Side-chain changes in a minibinder against a Deinococcus transcriptional repressor

The target is a transcriptional repressor from Deinococcus, possibly a single domain of it: MTMVRNTRQRQAVLQALQTTRSHPDAASIHKAVRQDLPSISLGTVYRTLDALVAGGLAVTIERAGQATRYDFRRDDHHHHAVCRSCGAIFDLEVKDAPHLPPSQLPSGFQVADVRLEVHGFCAECQ

The starting minibinder: MSKFIKKIMKKIILFIIEKAEEIMAKIKELMKNASDDIKQKLDDLYMELKHFIKFLKRQIKNPAEVFEQAVIEFKKLKKIFEEIKKQ

Structure prediction before any mutation:
């Protein structure tokens, strides 16, 4: 029952992730989803997000001192710039992200995903 | 002095984690015989507690930054648990 009935809840959470570029935490997603599903609990949002991550439709962005943020996988690499001072996270459009040849990987290792993350200081923190 | 205060806050956060884990175990036991409506509420709370504990464990090296939030959030989650138990 719970898994079958979560299809509408799952779509609402997925849609909230798809329409934002802000890399929201679960509380922000919960707030956005409540506009369409007023009775949805934060616990249900967490369960749905865990399922989306397990299914490869979303990835987590983990930083010390901050709540987990979620990003929708859009077909390609999810590349980010992180400001070390204020914690802002920016999407990067990286067309020519490095591809590691098999000789640079452990024997038999199959690459599933490559994520570039740069750390620095945004214009407002200079 | 900053190290001493952080050590005390870390111990309190570890205590909160322990108590949150105890509530999660009680939720699992209660769900065995709960009605569908109560099971849904317990499962939602279980997920909130799971992510709360995960957040606190990540913050254990920076306890001063999250201490107040940890105490407030735990009191809220414990109150929700007690309210579900009355049903």
């Amino acid at each position: 029952m719970t898994m079958v009935r979560n299809t509408r809840q799952r779509q609402a959470v997925l849609q909230a992730l798809q329409t934002t570029r802000s890399h929201p935490d679960a509380a922000s997603i919960h707030k956005a989803v409540r506009q369409d599903l007023p009775s949805i609990s934060l616990g249900t949002v967490y369960r749905t997000l865990d399922a989306l991550v397990a299914g490869g439709l979303a990835v987590t962005i983990e930083r010390a001192g901050q709540a987990t943020r979620y990003d929708f996988r859009r077909d390609d690499h999810h590349h980010h710039a992180v400001c070390r001072s204020c914690g802002a996270i920016f999407d990067l459009e990286v067309k020519d992200a490095p591809h590691l040849p098999p000789s640079q990987l452990p024997s038999g290792f199959q690459v599933a995903d490559v994520r570039l993350e740069v750390h620095g200081f945004c214009a407002e923190c200079q | 002095m900053s190290k001493f205060i952080k050590k005390i806050m870390k111990k309190i956060i570890l205590f909160i984690i322990e108590k949150a884990e105890e509530i999660m175990a009680k939720i699992k036991e209660l769900m065995k015989n709960a009605s569908d409506d109560i099971k849904q509420k317990l499962d939602d709370l279980y997920m909130e507690l799971k992510h709360f504990i995960k957040f606190l464990k990540r913050q254990i090296k920076n306890p001063a930054e999250v201490f107040e939030q940890a105490v407030i959030e735990f009191k809220k989650l414990k109150k929700i648990f007690e309210e579900i138990k009355k049903q």

All structures and binding effects described here come from computation rather than experiment.

The first variant carries the binder mutations Gln40→Glu and Phe55→Leu, and its modelled interaction is about as strong as that of the start. Both lie on helix 2. Gln40 grazes the target's Thr44, whereas Glu40 has no steady partner. Phe55 rests against the target's Gln66, while the smaller leucine only brushes Gln66, Ala67 and Thr68. Binder Lys50 also loses its salt bridge to target Asp50, and binder Arg58 its hydrogen bond to target Thr68, at no evident net cost. The start remains the working design.

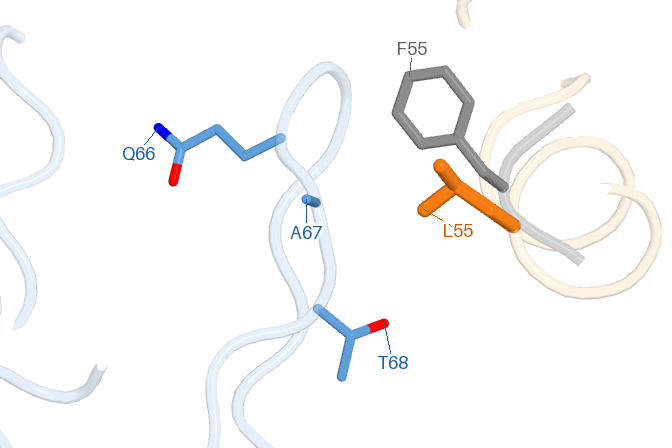
Phe55→Leu near target Gln66, Ala67 and Thr68, with the old side chain in gray, the new one in orange and target residues in blue. Each close-up shows one of several predicted models, with close polar atoms joined by dashes; the text follows the consensus of the predictions, so the two can differ.

His51→Ile, on helix 2, is predicted to destabilize the complex. The histidine lies against the target's Tyr46 and hydrogen-bonds to its Asp50. The variant cannot be placed reliably, but an isoleucine side chain has neither a ring nor a hydrogen-bonding group, which probably explains the loss. His51 stays.

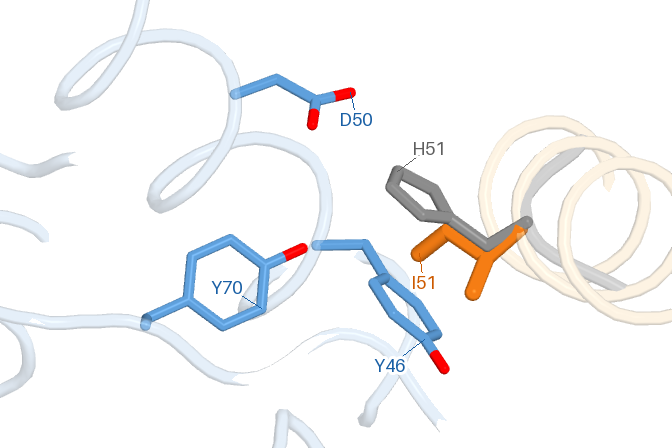
His51→Ile laid onto the earlier design's pose, with target Tyr46, Asp50 and Tyr70.

With Asp44→Glu and Met47→Leu, both on helix 2, the modelled interaction gets weaker. Asp44 hydrogen-bonds to target Ser41 and sits against Gly43, while Met47 spans target Gly43, Tyr46 and Arg47. The new contacts are uncertain. A glycine lets a partner approach closely, so a longer acid or a branched replacement for flexible methionine may fit poorly. Either could be responsible, and neither is kept.

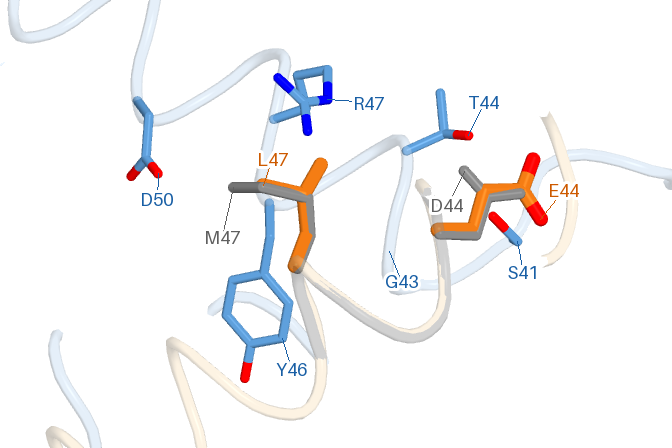
Met47→Leu and Asp44→Glu superimposed on the earlier pose, with target Ser41, Gly43, Tyr46 and Arg47.

The helix 2 pair Asp43→Trp and His51→Asp underperforms in silico and is set aside. No dependable pose emerges. Tryptophan cannot preserve the salt bridge from Asp43 to target Arg47, and aspartate at position 51 would replace the ring beside target Tyr46 with a negative charge near target Asp50. Both are plausible costs, though their shares cannot be separated.

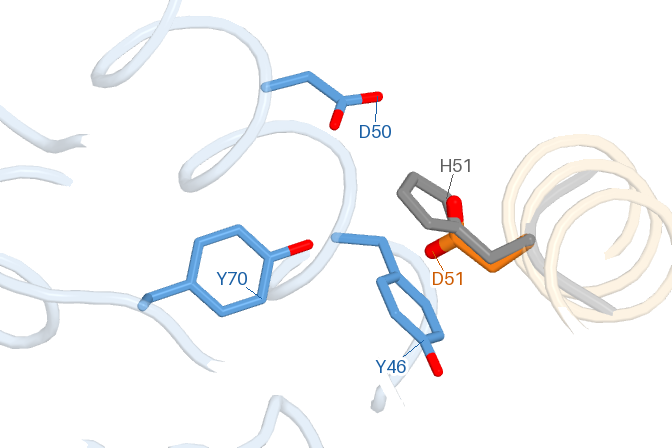
His51→Asp laid onto the earlier pose, beside target Tyr46, Asp50 and Tyr70.

Gln40→Glu alone leaves the predicted stability of the complex essentially unchanged. The light touch on target Thr44 gives way to a salt bridge with target Arg5. Exposed ion pairs often yield little because both charges are already well served by water, and that may apply here. The working design keeps Gln40.

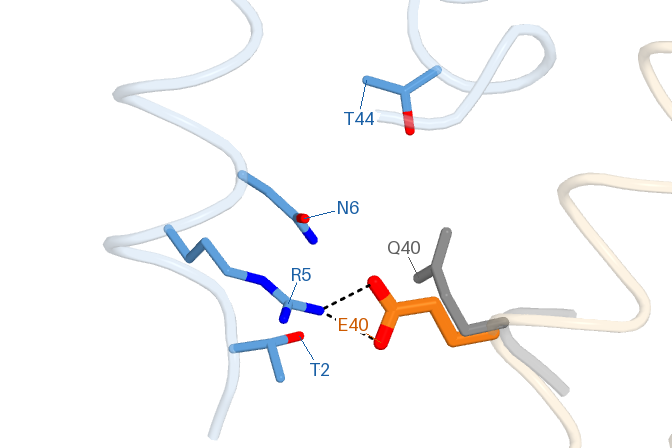
Gln40→Glu with target Thr2, Arg5, Asn6 and Thr44.

Combining Asp36→Leu with Asp43→Gly on helix 2 is computed to be unfavorable. Asp36 has no lasting target contact, Asp43 pairs with target Arg47, and the variant's placement is unresolved. Glycine removes that charge and tends to loosen helices, making it the likelier cause, although the leucine may contribute. Both mutations are dropped.

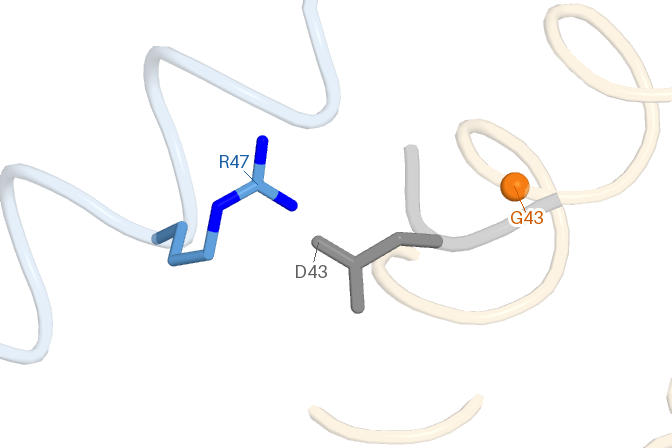
Asp43→Gly beside target Arg47.

Asp36→Glu with Arg58→Gln, again on helix 2, comes out about level with the working design in silico. Asp36 has no target partner to lose, but Arg58 forms a salt bridge with target Glu62 and a hydrogen bond with target Thr68. Neutral glutamine cannot keep the salt bridge, so the contacts do not explain this tolerance, and the variant's pose is itself doubtful. It is not adopted.

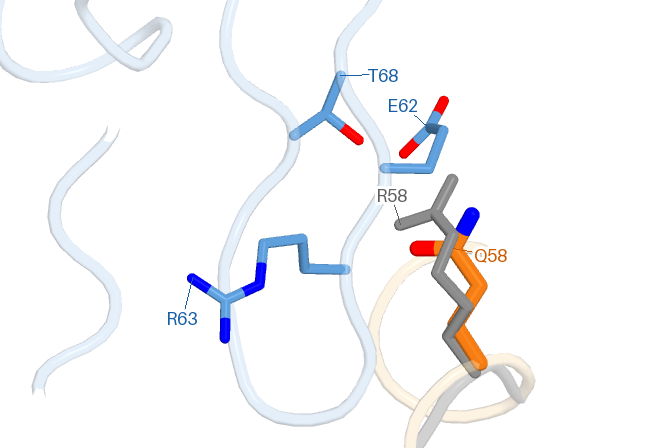
Arg58→Gln overlaid on the earlier pose, with target Glu62, Arg63 and Thr68.

Glu48→Asp and Lys54→Arg together are predicted to destabilize the complex. On helix 2, Glu48 leans on target Leu42, while Lys54 makes no consistent contact. There is no trustworthy structure for the variant. Both charges are conserved, so the shorter aspartate may fail to reach the leucine or may support the helix less well, though an effect of Arg54 cannot be excluded. The working design is unchanged.

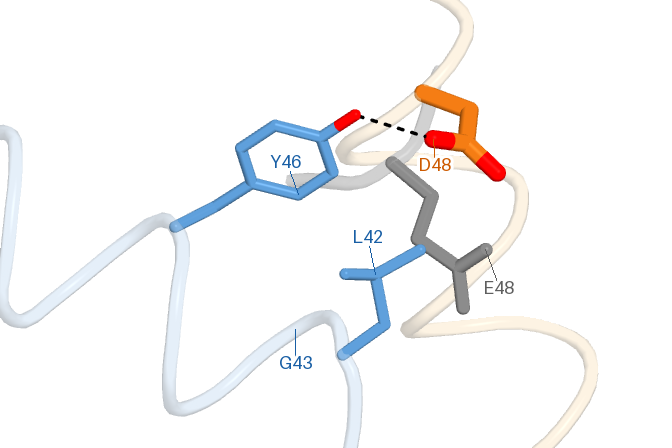
Glu48→Asp with target Leu42, Gly43 and Tyr46.

Glu48→Met on helix 2, together with Gln69→Phe on helix 3, is predicted to stabilize the complex. Met48 keeps the contact with target Leu42 and also reaches Tyr46, a nonpolar patch that should suit a long, uncharged side chain. Gln69 has no steady partner, but Phe69 lies against target loop residues Gly65 and Gln66. Elsewhere, binder Gln40 meets target Ser41 and binder Phe55 meets target Ala64, while polar links from binder Lys50, Arg58 and Gln59 to target Asp50, Thr68 and Gly65, respectively, disappear. Added nonpolar packing seems to outweigh those losses, though neither mutation can be credited alone. This variant becomes the working design.

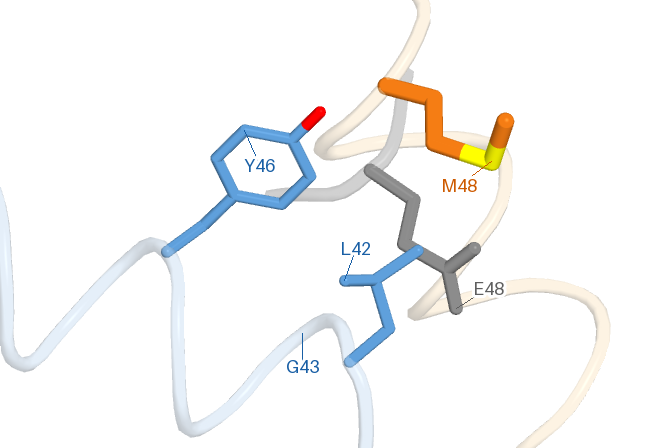
Glu48→Met with target Leu42, Gly43 and Tyr46.

Asp44→Ser with Arg58→Asn underperforms the new working design in silico. In that design, Asp44 hydrogen-bonds to the backbone of target Leu42 and Gly43, and Arg58 still pairs with target Glu62. The replacements cannot be located with confidence, but both are shorter and uncharged. Since an earlier variant tolerates losing Arg58, suspicion leans toward Ser44, although asparagine need not behave like glutamine. Neither is carried forward.

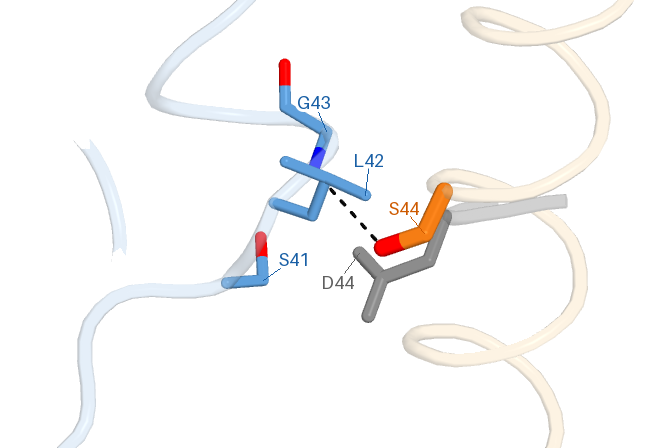
Asp44→Ser beside target Ser41, Leu42 and Gly43.

With Phe55→Leu on its own, the modelled interaction gets much stronger. The phenylalanine in the working design lies along target Glu62, Arg63 and Ala64, whereas leucine settles against Ala67. The same mutation makes no net difference in the first variant, where it accompanies Glu40 and the binder lacks Met48 and Phe69. One reading is that, once Phe69 occupies the same target loop, a smaller residue at position 55 lets the surfaces fit better. A mutation's value can thus depend on its neighbors. Leu55 joins the working design.

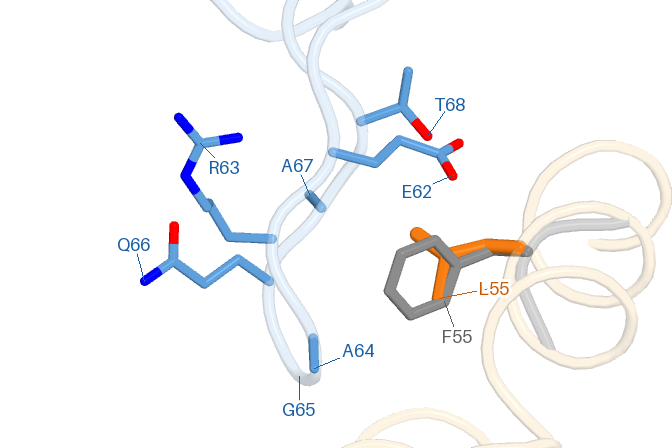
Phe55→Leu with the target stretch from Glu62 to Thr68.

Ile27→Ala on helix 1, paired with Asn62→Gln in the loop between helices 2 and 3, is computed to be favorable. Position 27 has no steady target contact before or after. Asn62 has none either, but glutamine, longer by one methylene, reaches target Ala64. That contact is the visible explanation, though an indirect effect of Ala27 on the binder's fold remains possible. Both are kept.

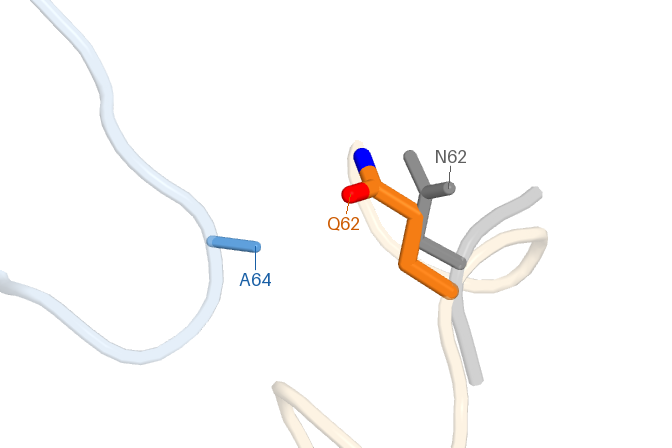
Asn62→Gln beside target Ala64.

Ile12→Val on helix 1 is neutral in silico. Neither side chain engages the target, so trimming one carbon here presumably leaves the interface undisturbed. The working design retains Ile12.

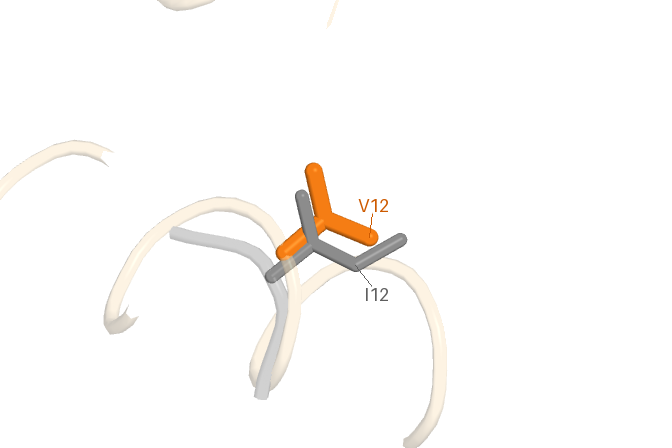
Ile12→Val, with no target residue close enough to be drawn.

Glu65→Arg on helix 3 makes little difference to the modelled interaction. Both residues rest against target Ala64. Indifference to a charge reversal suggests that this contact relies on the aliphatic stem they share. Glu65 stays.

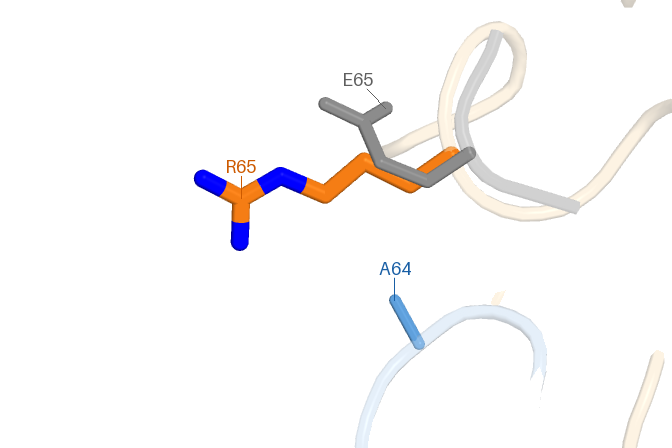
Glu65→Arg beside target Ala64.

Val66→Gln, also on helix 3, is predicted to leave the complex about as stable as before. Glutamine touches target Ala64 just as valine does. Binder Leu55 gains contact with target Glu62, while binder Gln59 loses a hydrogen bond to the backbone of target Gly65 and binder Glu65 parts from target Ala64. These shifts may roughly cancel, and Val66 is retained.

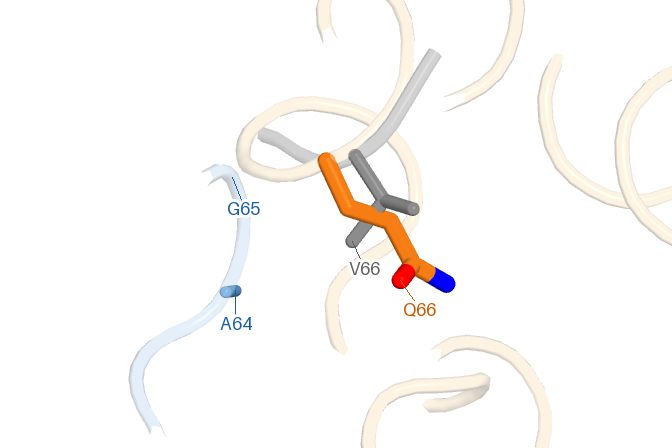
Val66→Gln with target Ala64 and Gly65.

Glu68→Asp on helix 3 performs on a par with the working design in silico and is not taken up. Neither acid has a persistent target contact, which is probably why its length matters little.

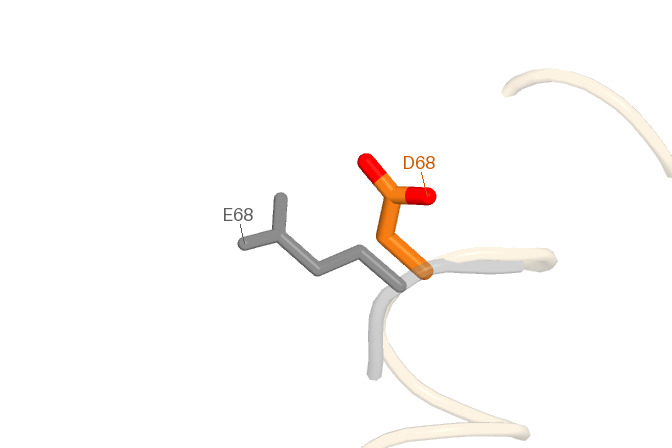
Glu68→Asp, with no target residue near enough to show.

The best design overall carries Ile27→Ala, Glu48→Met, Phe55→Leu, Asn62→Gln and Gln69→Phe. It far outperforms the start in silico, and its interface is predicted with confidence.

Its sequence: MSKFIKKIMKKIILFIIEKAEEIMAKAKELMKNASDDIKQKLDDLYMMLKHFIKLLKRQIKQPAEVFEFAVIEFKKLKKIFEEIKKQ

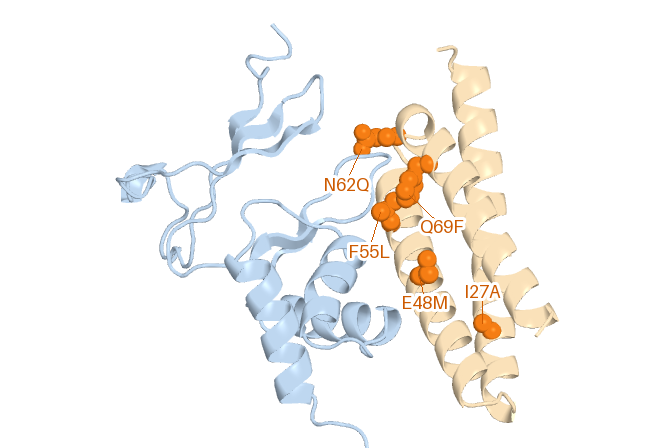
The whole final complex, with the target in pale blue, the binder in pale orange and side chains that differ from the start as orange spheres.

The predictions favor a binder that covers two parts of this target. Against the target's helix from Leu42 to Asp50, binder helix 2 supplies an acid at 43 for Arg47, an aspartate at 44 for the Gly43 backbone, methionine at 47 across Gly43, Tyr46 and Arg47, a long nonpolar chain at 48 for Leu42, and histidine at 51 for Tyr46 and Asp50. Only His51 is tested alone, so the other preferences rest on paired mutations and modelled contacts.

Against the target's loop from Glu62 to Ala67, the predictions favor close packing from binder Leu55 in company with an aromatic Phe69, with Gln62 reaching target Ala64. Binder Gln59 hydrogen-bonds to that loop's backbone, and Arg58 pairs with target Glu62, though it may be replaceable. Binder positions 65 and 66 accept the different chemistry tried there, and an added salt bridge from position 40 brings no computed gain. The changes to avoid are replacing His51, removing the acid at 43, shortening residue 48, and assuming that conservative swaps at 44 and 47 are harmless.